The target is a DUF3343 domain-containing protein from Clostridiaceae.

Target sequence: MEEFYLLTFKNTHDAIGCEKLLKEKKLMLQIMPTPTSMTKSCGISIKVSKESIEEIKALINRNELSVKVIYLYIERQFTVINIDK

Starting antibody Fv, numbered sequentially along each chain: VH: DVQLQESGPSLVKPSQTLSLTCSVTGDSSRDRSWSWIRKFPGNRLEYMGYVTYSGSANYNPSLKSRISITRDTSKNQYYLDLNSVTTEDTATYYCANYNLDYWGQGTLVTVSA VL: DIVLTQSPATLSVTPGNSVSLSCRASQSVYNMLHWYQQKSHESPRLLIKYASDRESGIPSRFRGRGRGTRFRLSINSVETEDFGMYFCQQSYFLPPTFGGGTKLEIK

Folding the sequences together gives this model.
């Protein structure tokens, strides 16, 4: 059973920018289609590992990434996590 | 059929650590993450936290650093430790699967001097 | 963080009559709202998942509806085994949260 995080975006520009920055920082990522249950999001999402999530939250808090929603995936269920500001 | 059974003391003194065990029996390959929930007198339910297959845990911020949820996969057992209890921690404690589809029978823990 | 408000707190009904229970969320939880029944000395039992999907073995007299912030659980022709507590629970935001419950009791 997999535990991972999914980053969703308002638009493709933000998704591409996120991919670029995560690669520069050598953080593991996987591009995937946005699940249909996540309405009003860009069709591109980025799967990241649990080991990377705290650094990614820090990047978001510093406005280095524009992420719409972070989902946690456990037991075949997505749940929104809060991004503290 | 998956069955969950909570076990542990029914009485704990203030300032001590409340320690409970959830024993899982039956075949359940689809649910490998487990939750703890408690129900206070007056019927208020509070989600406490979970532990995943990999041993990652996450806790309700309301419990701050008092809570620890761990697992022993070889025994199919999951553990709740709640430190520094007060009478406000008197509740019925349940274990359940992560998605809260099925629950144990619950165990009442009273915190009293 | 997400507050679920259930009303009424107590609902008295004569068996055979129908009732409707309300759950309101402080923010949209989409359809990620679930209903549980808890009878005296029992653990919670999942009735309805994702606002409207009855769990296996749940009688068809139980029906859920709603989306966003407003949800209802209907029980057509209440039976004597239906008396007890009913809770709503949201799973869209961590941590999951529960409503304060509605007690369904015999009139």
């Amino acid at each position: 059973m997999e535990e991972f995080y999914l980053l969703t975006f308002k638009n493709t520009h933000d998704a591409i920018g996120c991919e670029k920055l995560l690669k520069e920082k050598k953080l593991m990522l996987q591009i995937m289609p946005t699940p249909t249950s996540m309405t009003k999001s860009c069709g591109i999402s980025i799967k990241v590992s649990k080991e990377s999530i705290e650094e990614i939250k820090a990047l978001i808090n510093r406005n280095e990434l524009s992420v719409k929603v972070i989902y946690l995936y456990i037991e075949r269920q997505f749940t929104v996590i809060n991004i503290d500001k | 059929d998956v069955q969950l059974q909570e076990s542990g003391p029914s009485l704990v003194k203030p300032s001590q650590t409340l320690s409970l065990t959830c024993s899982v029996t039956g075949d359940s390959s689809r649910d490998r993450s487990w939750s703890w929930i408690r129900k206070f007198p007056g019927n208020r339910l509070e989600y406490m936290g979970y532990v995943t297959y990999s041993g990652s845990a996450n806790y309700n911020p309301s419990l701050k650093s008092r809570i620890s949820i761990t697992r022993d996969t070889s025994k199919n057992q999951y553990y709740l430790d709640l430190n520094s209890v007060t009478t406000e921690d008197t509740a019925t404690y349940y274990c359940a699967n992560y998605n809260l589809d099925y629950w144990g029978q619950g165990t009442l823990v009273t915190v009293s001097a | 963080d997400i507050v679920l408000t259930q009303s009424p707190a107590t609902l008295s009904v004569t068996p055979g009559n129908s009732v409707s229970l309300s759950c309101r969320a402080s923010q949209s939880v989409y359809n990620m709202l679930h209903w549980y029944q808890q009878k005296s000395h029992e653990s919670p039992r999942l009735l309805i998942k994702y606002a409207s999907d009855r769990e296996s073995g749940i009688p068809s007299r139980f029906r859920g509806r709603g989306r966003g912030t407003r949800f209802r659980l209907s029980i057509n022709s209440v039976e004597t085994e239906d008396f007890g507590m009913y809770f709503c629970q949201q799973s869209y935001f961590l941590p999951p949260t529960f409503g304060g419950g509605t007690k369904l009791e015999i009139k």

All structures and binding effects here are model predictions, so experiments might show something different.

## Design 1: heavy-chain 32

Could R to I at heavy-chain position 32 give the binder a tighter hold on the target?

Prediction: No, a looser hold is expected.

In CDR-H1, R32 rests against target M1 and makes a backbone hydrogen bond to target E75. With isoleucine, the binder cannot be placed reliably, so its new contacts are unknown. The starting design remains the parent.

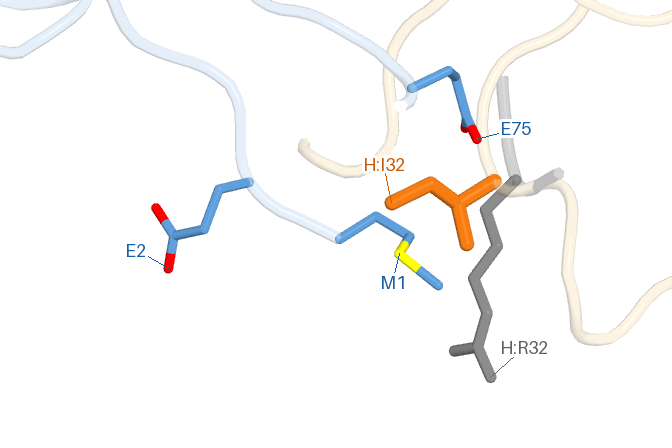
Heavy-chain R to I at position 32 is overlaid on the parent's pose, with the old side chain gray, the new one orange, and target M1, E2 and E75 blue. The close-ups each come from a single predicted structure, whose polar contacts are dashed; the text follows the consensus of the predictions, so the two can differ.

## Design 2: heavy-chain 98

Can you tell whether Y to I at heavy-chain position 98 damages the interface?

Prediction: Yes, binding likely suffers.

Y98 in CDR-H3 lies against target I74 and E75. Isoleucine leaves the binding mode uncertain, perhaps because a small branched side chain cannot cover the same surface as the ring.

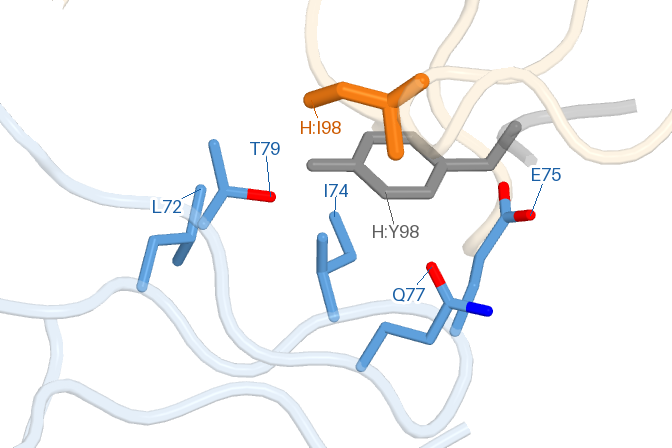
Heavy-chain Y to I at position 98 is shown with target I74 and E75.

## Design 3: heavy-chain 98 again

Now, Y to R at heavy-chain position 98: good idea or bad idea for binding?

Prediction: Bad idea; computed binding drops.

Arginine could in principle pair with target E75, but no dependable complex emerges. A complementary charge seems a poor substitute for tyrosine's packing, and Y98 stays.

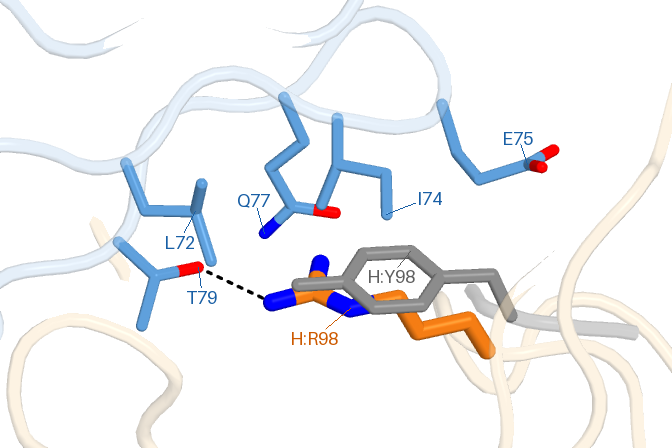
Heavy-chain Y to R at position 98 is shown with target I74 and E75.

## Design 4: light-chain 32, 93 and 96

Does the light-chain variant with M to K at position 32, F to Y at 93 and P to F at 96 represent an improvement in binding?

Prediction: Yes, a modelled improvement.

In CDR-L1, K32 trades methionine's packing against target Q77 for a hydrogen bond to the target F78 backbone, a natural role for an amino group. In CDR-L3, Y93 still covers target V80, and F96 grazes target T79 where proline had no lasting contact.

Heavy-chain Y50, T52 and S56 gain contacts with target L72, I74 and E3 respectively, while heavy-chain N99 loses its bond to the target E75 backbone. No replacement can be credited alone, and all three enter the new parent.

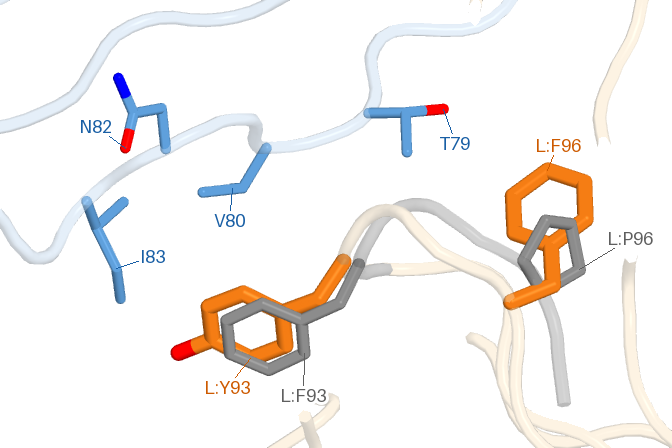
Light-chain F to Y at position 93 and P to F at 96 appear with target T79, V80 and N82.

## Design 5: heavy-chain 32 and 54, light-chain 96

Could heavy-chain R to H at position 32 and S to R at 54, with light-chain F to Q at 96, tighten the hold?

Prediction: No, a far looser hold is expected.

In the parent, heavy-chain R32 meets target M1 and E75, heavy-chain S54 in CDR-H2 hydrogen-bonds to target E3, and light-chain F96 brushes target T79. The variant has no trustworthy placement, so the cause stays open.

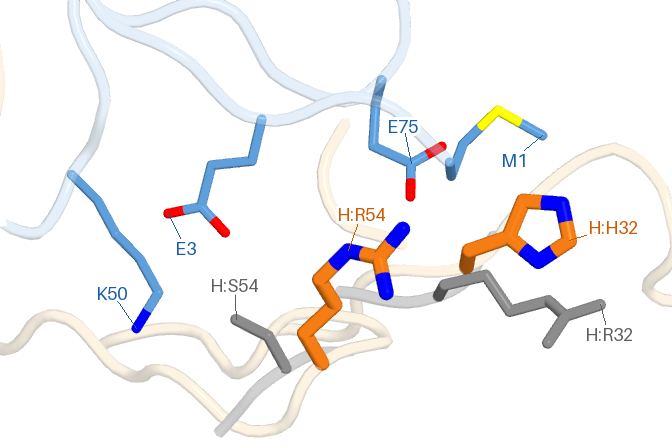
Heavy-chain R to H at position 32 and S to R at 54 appear with target M1, E3, K50 and E75.

## Design 6: heavy-chain 53, light-chain 93

Would you say that heavy-chain Y to S at position 53, with light-chain Y to R at 93, damages the interface?

Prediction: No, it likely benefits binding greatly.

Heavy-chain Y53 in CDR-H2 packs against target M1 and E3 and bonds to the M1 backbone; serine gives all this up. Light-chain R93 keeps the contact with target V80 and adds a hydrogen bond to target N82. Arginine's long stem and polar tip plausibly suit that pair, though the two replacements are not tested separately. Both pass into the new parent.

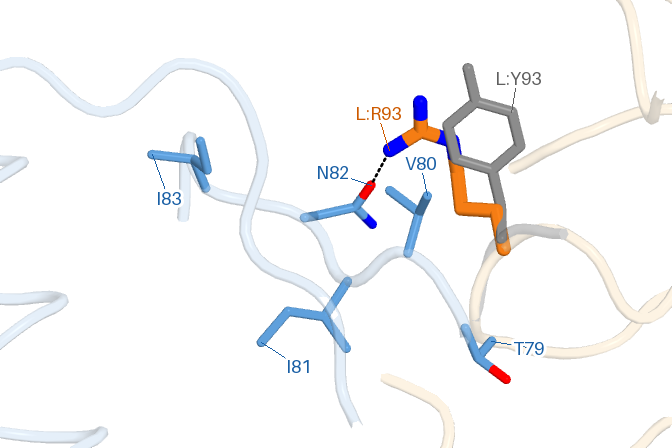
Light-chain Y to R at position 93 is shown with target V80 and N82.

## Design 7: heavy-chain 54, light-chain 93 and 94

Take heavy-chain S to G at position 54, with light-chain R to E at 93 and L to I at 94: good idea or bad?

Prediction: Bad idea; computed binding drops sharply.

Glycine removes the hydroxyl that bonds to target E3, and glutamate reverses the charge beside target V80 and N82. Isoleucine reshapes light-chain L94, which touches target T79 and pairs backbones with target V80. Any of these could matter, since the new complex is too uncertain to read.

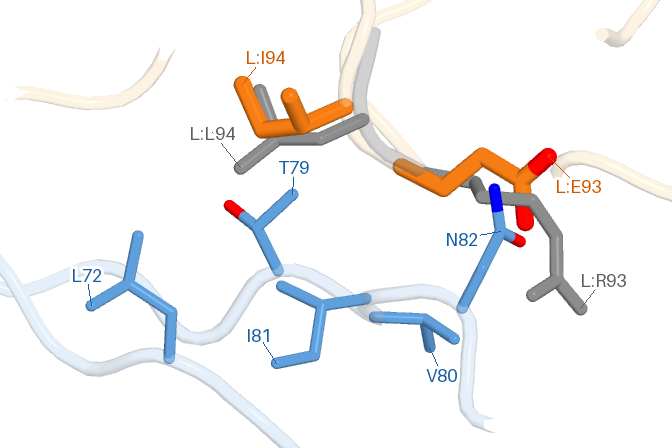
Light-chain R to E at position 93 and L to I at 94 are overlaid on the parent's pose with target T79, V80 and N82.

## Design 8: light-chain 96

Does F to H at light-chain position 96 represent an improvement in binding?

Prediction: No, a modelled regression.

Both rings only skim target T79, so the contacts do not explain the difference. The site may prefer a less polar ring, and F96 stays.

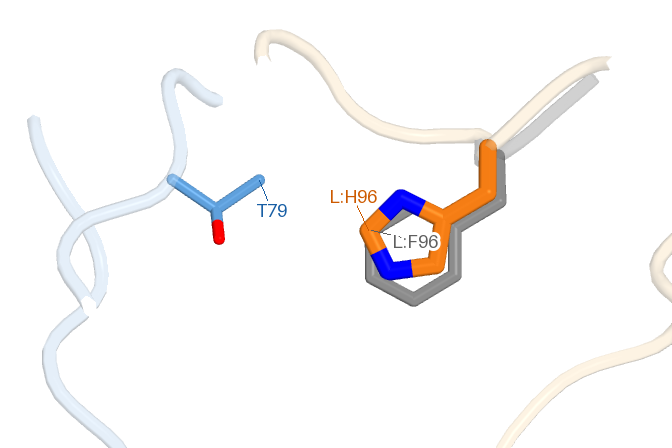
Light-chain F to H at position 96 is shown with target T79.

## Design 9: heavy-chain 54, 98 and 99

Could heavy-chain S to T at position 54, Y to F at 98 and N to T at 99 give a firmer grip?

Prediction: No, a weaker grip is expected.

In CDR-H3, F98 preserves the packing against target I74 and E75, and T99, like asparagine, hardly reaches target E75 and Q77. Heavy-chain T54 bonds to target K50 instead of E3, and heavy-chain S56 also releases E3. Losing those bonds may be the cost.

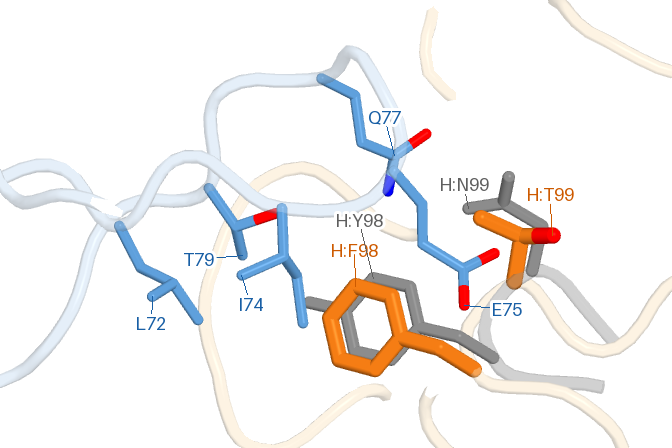
Heavy-chain Y to F at position 98 and N to T at 99 appear with target I74, E75 and Q77.

## Design 10: heavy-chain 50 and 56

Can you tell whether heavy-chain Y to R at position 50 and S to P at 56 harm the interface?

Prediction: Yes, binding likely suffers.

In CDR-H2, R50 forms a salt bridge with target E3 and keeps target L72 but loses I74. P56 exchanges serine's bond to E3 for packing against target I53 and E54. Among other shifts, heavy-chain S54 moves from E3 to target E51, and target E75 gains a salt bridge with heavy-chain R32 while losing heavy-chain S33. The new salt bridges apparently fail to repay these losses.

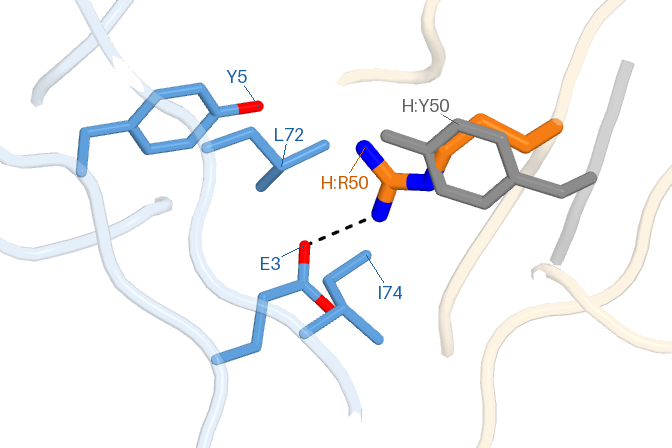
Heavy-chain Y to R at position 50 is shown with target E3, L72 and I74.

## Design 11: heavy-chain 56 and 58, light-chain 96

How about heavy-chain S to R at position 56 and N to H at 58, with light-chain F to W at 96: good idea or bad?

Prediction: Neither, really. Computed binding holds about steady.

Heavy-chain R56 leaves target E3 to bond with the target K50 backbone, while position 58 stays disengaged. Light-chain W96 turns a faint touch on target T79 into packing and a hydrogen bond, and further bonds form to target T79 and E75. Gains and losses may cancel, and the parent is retained.

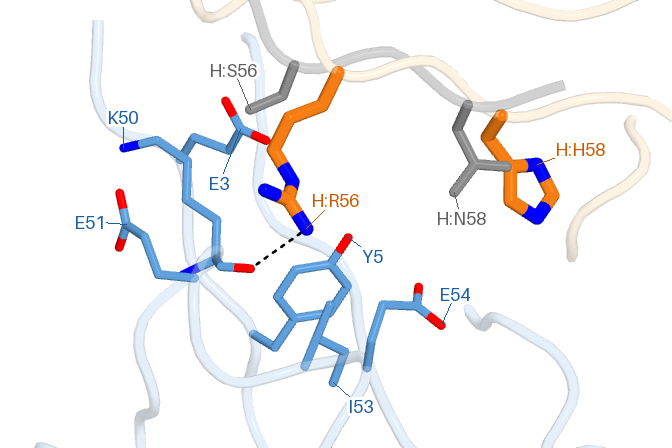
Heavy-chain S to R at position 56 and N to H at 58 appear with target E3 and K50.

## Design 12: heavy-chain 98 and 99, light-chain 92

Does combining heavy-chain Y to V at position 98 and N to K at 99 with light-chain Y to N at 92 improve binding?

Prediction: No, a large modelled regression.

Heavy-chain V98 keeps target E75 but loses I74, and K99 remains marginal. Light-chain N92 retains the backbone bond to target V80 without tyrosine's packing. Heavy-chain T52 and S54 also lose their bonds to target E3. Removing the rings plausibly leaves hydrophobic target surface uncovered.

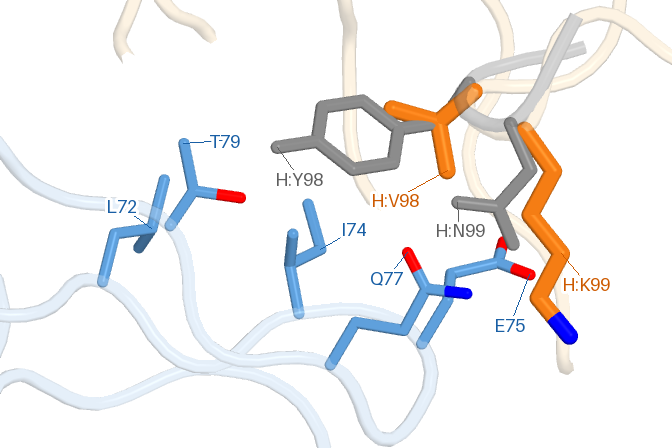
Heavy-chain Y to V at position 98 and N to K at 99 appear with target I74 and E75.

## Design 13: heavy-chain 33, light-chain 94

Could heavy-chain S to H at position 33 and light-chain L to H at 94 strengthen the hold?

Prediction: No, a much looser hold is expected.

Heavy-chain H33 in CDR-H1 presses against target I74 and E75 but lacks serine's backbone bond to E75, and heavy-chain S56 releases target E3. Light-chain H94 preserves leucine's contacts with target T79 and V80. Added bulk at 33 or polarity at 94 could be responsible.

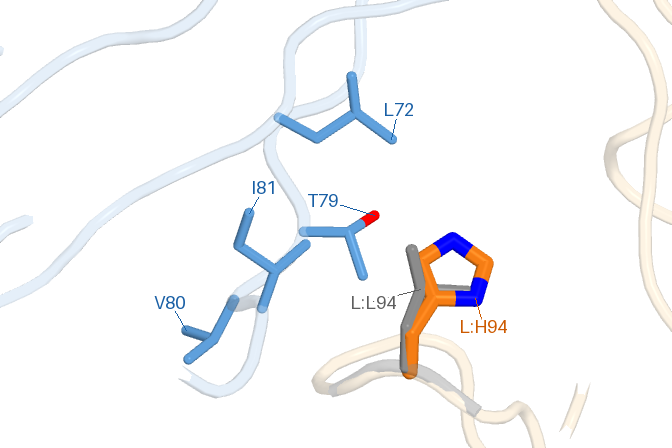
Light-chain L to H at position 94 is shown with target T79, V80 and I81.

## Design 14: heavy-chain 52, 53 and 56

Would you say that heavy-chain T to R at position 52, S to V at 53 and S to K at 56 damage the interface?

Prediction: Yes, binding likely suffers badly.

The parent's T52 and S56 hydrogen-bond to target E3, with T52 also touching target I74, while S53 has no stable partner. The variant finds no convincing docking arrangement. Long cationic side chains may fit poorly around E3 despite its negative charge.

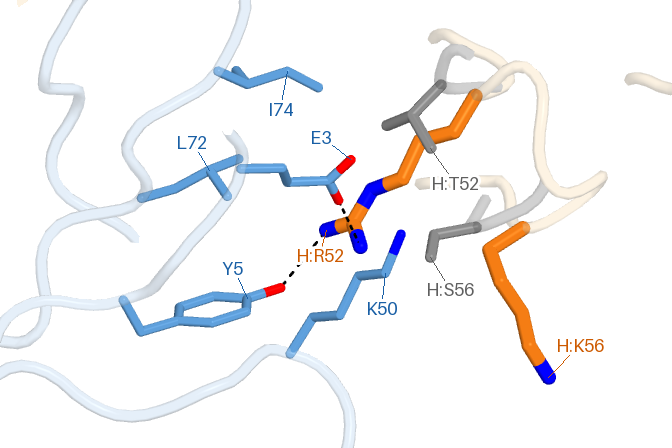
Heavy-chain T to R at position 52 and S to K at 56 appear with target E3, K50 and I74.

## Design 15: heavy-chain 31 and 54

Consider heavy-chain D to Y at position 31 and S to A at 54: good idea or bad?

Prediction: Bad idea; computed binding falls steeply.

In CDR-H1, Y31 leans on target M1, whereas aspartate grazes target E75. Heavy-chain A54 has no hydroxyl for target E3, and neighbouring T52 and S56 lose their E3 bonds too. Heavy-chain S33 stops packing against target E75. New bonds elsewhere to target E75 and Q77 seem unable to compensate.

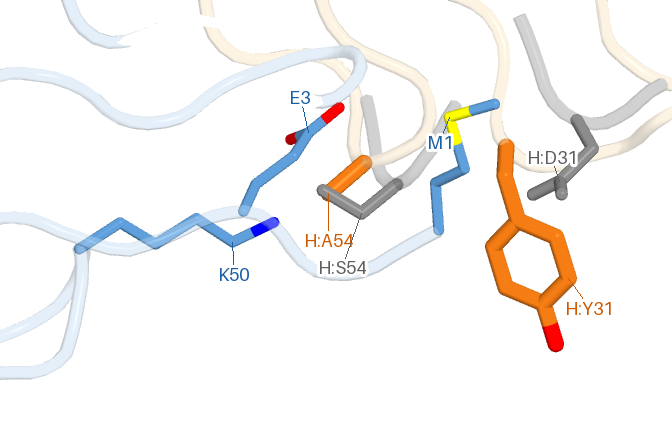
Heavy-chain D to Y at position 31 and S to A at 54 appear with target M1, E3 and K50.

## Design 16: light-chain 91

Does S to G at light-chain position 91 represent an improvement?

Prediction: No; modelled binding is about the same.

Either residue in this CDR-L3 position scarcely meets target T79, which suggests the side chain contributes little. Light-chain F96 now settles against T79, but the parent stays as it is.

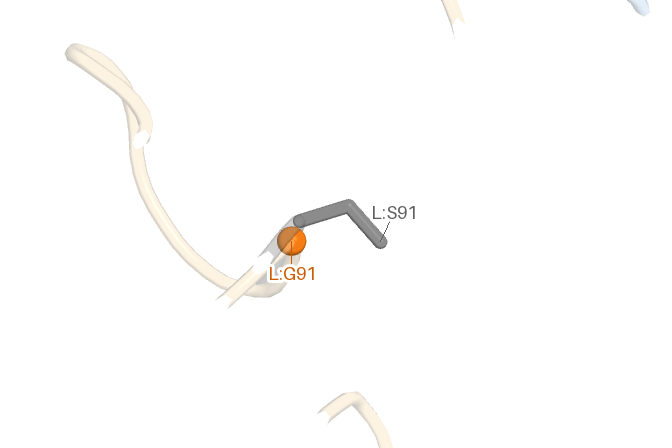
Light-chain S to G at position 91 is shown with no target residue close enough to draw.

## Design 17: heavy-chain 52

Could T to S at heavy-chain position 52 give the binder a tighter hold?

Prediction: Yes, a tighter hold is expected.

Serine keeps the hydrogen bond to target E3 and sheds threonine's packing against target E3 and I74. Contacts alone do not explain the gain, though dropping the methyl group may let the hydroxyl sit more comfortably. This replacement is kept.

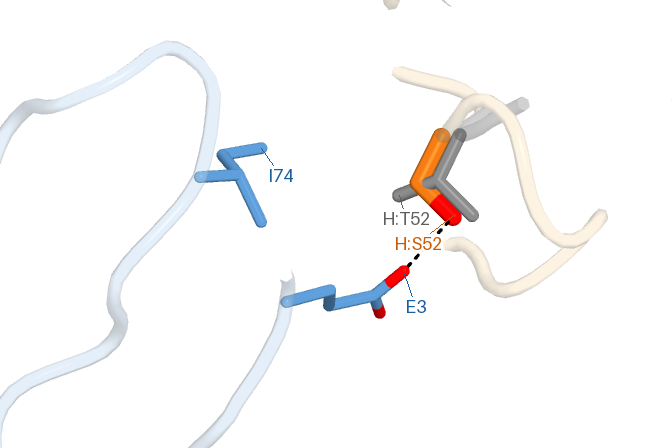
Heavy-chain T to S at position 52 is shown with target E3 and I74.

## What this target wants

Design 17 is the best overall, with a confidently modelled interface and far better predicted binding than the start. It carries forward heavy-chain S52 and S53 and light-chain K32, R93 and F96.

Final sequence: VH: DVQLQESGPSLVKPSQTLSLTCSVTGDSSRDRSWSWIRKFPGNRLEYMGYVSSSGSANYNPSLKSRISITRDTSKNQYYLDLNSVTTEDTATYYCANYNLDYWGQGTLVTVSA VL: DIVLTQSPATLSVTPGNSVSLSCRASQSVYNKLHWYQQKSHESPRLLIKYASDRESGIPSRFRGRGRGTRFRLSINSVETEDFGMYFCQQSYRLPFTFGGGTKLEIK

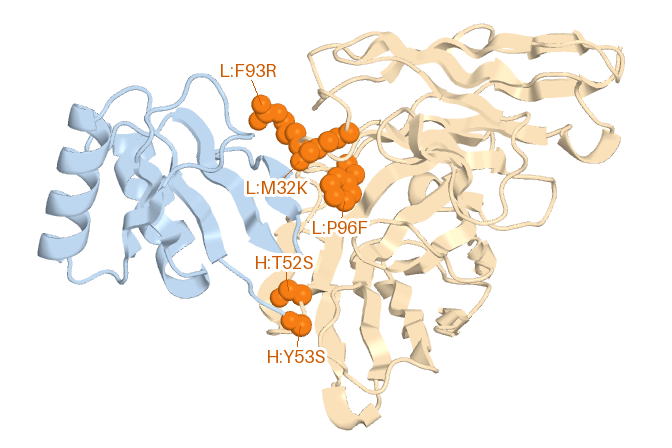
The whole final complex shows the target in pale blue, the binder in pale orange, and side chains that differ from the start as orange spheres.

On the heavy chain, the predictions favor small hydroxyl side chains at 52, 54 and 56, gathered around target E3. They also favor tyrosines at 50 and 98 over target L72, I74 and E75, and serine at 33 beside E75.

On the light chain, they favor Y92 and L94 pairing backbones with target V80, R93 spanning target V80 and N82, K32 bonding to the target F78 backbone, Y50 bonding to target Q77, and a large hydrophobic ring at 96. Many of these preferences rest on grouped replacements, and light-chain Y50 is never varied.

The predictions argue against removing the interface tyrosines, replacing heavy-chain R32, or broadly disrupting the hydrogen bonds around target E3. Positive charge added near E3 or E75 brings no predicted gain in these designs, so fit appears to matter more there than charge.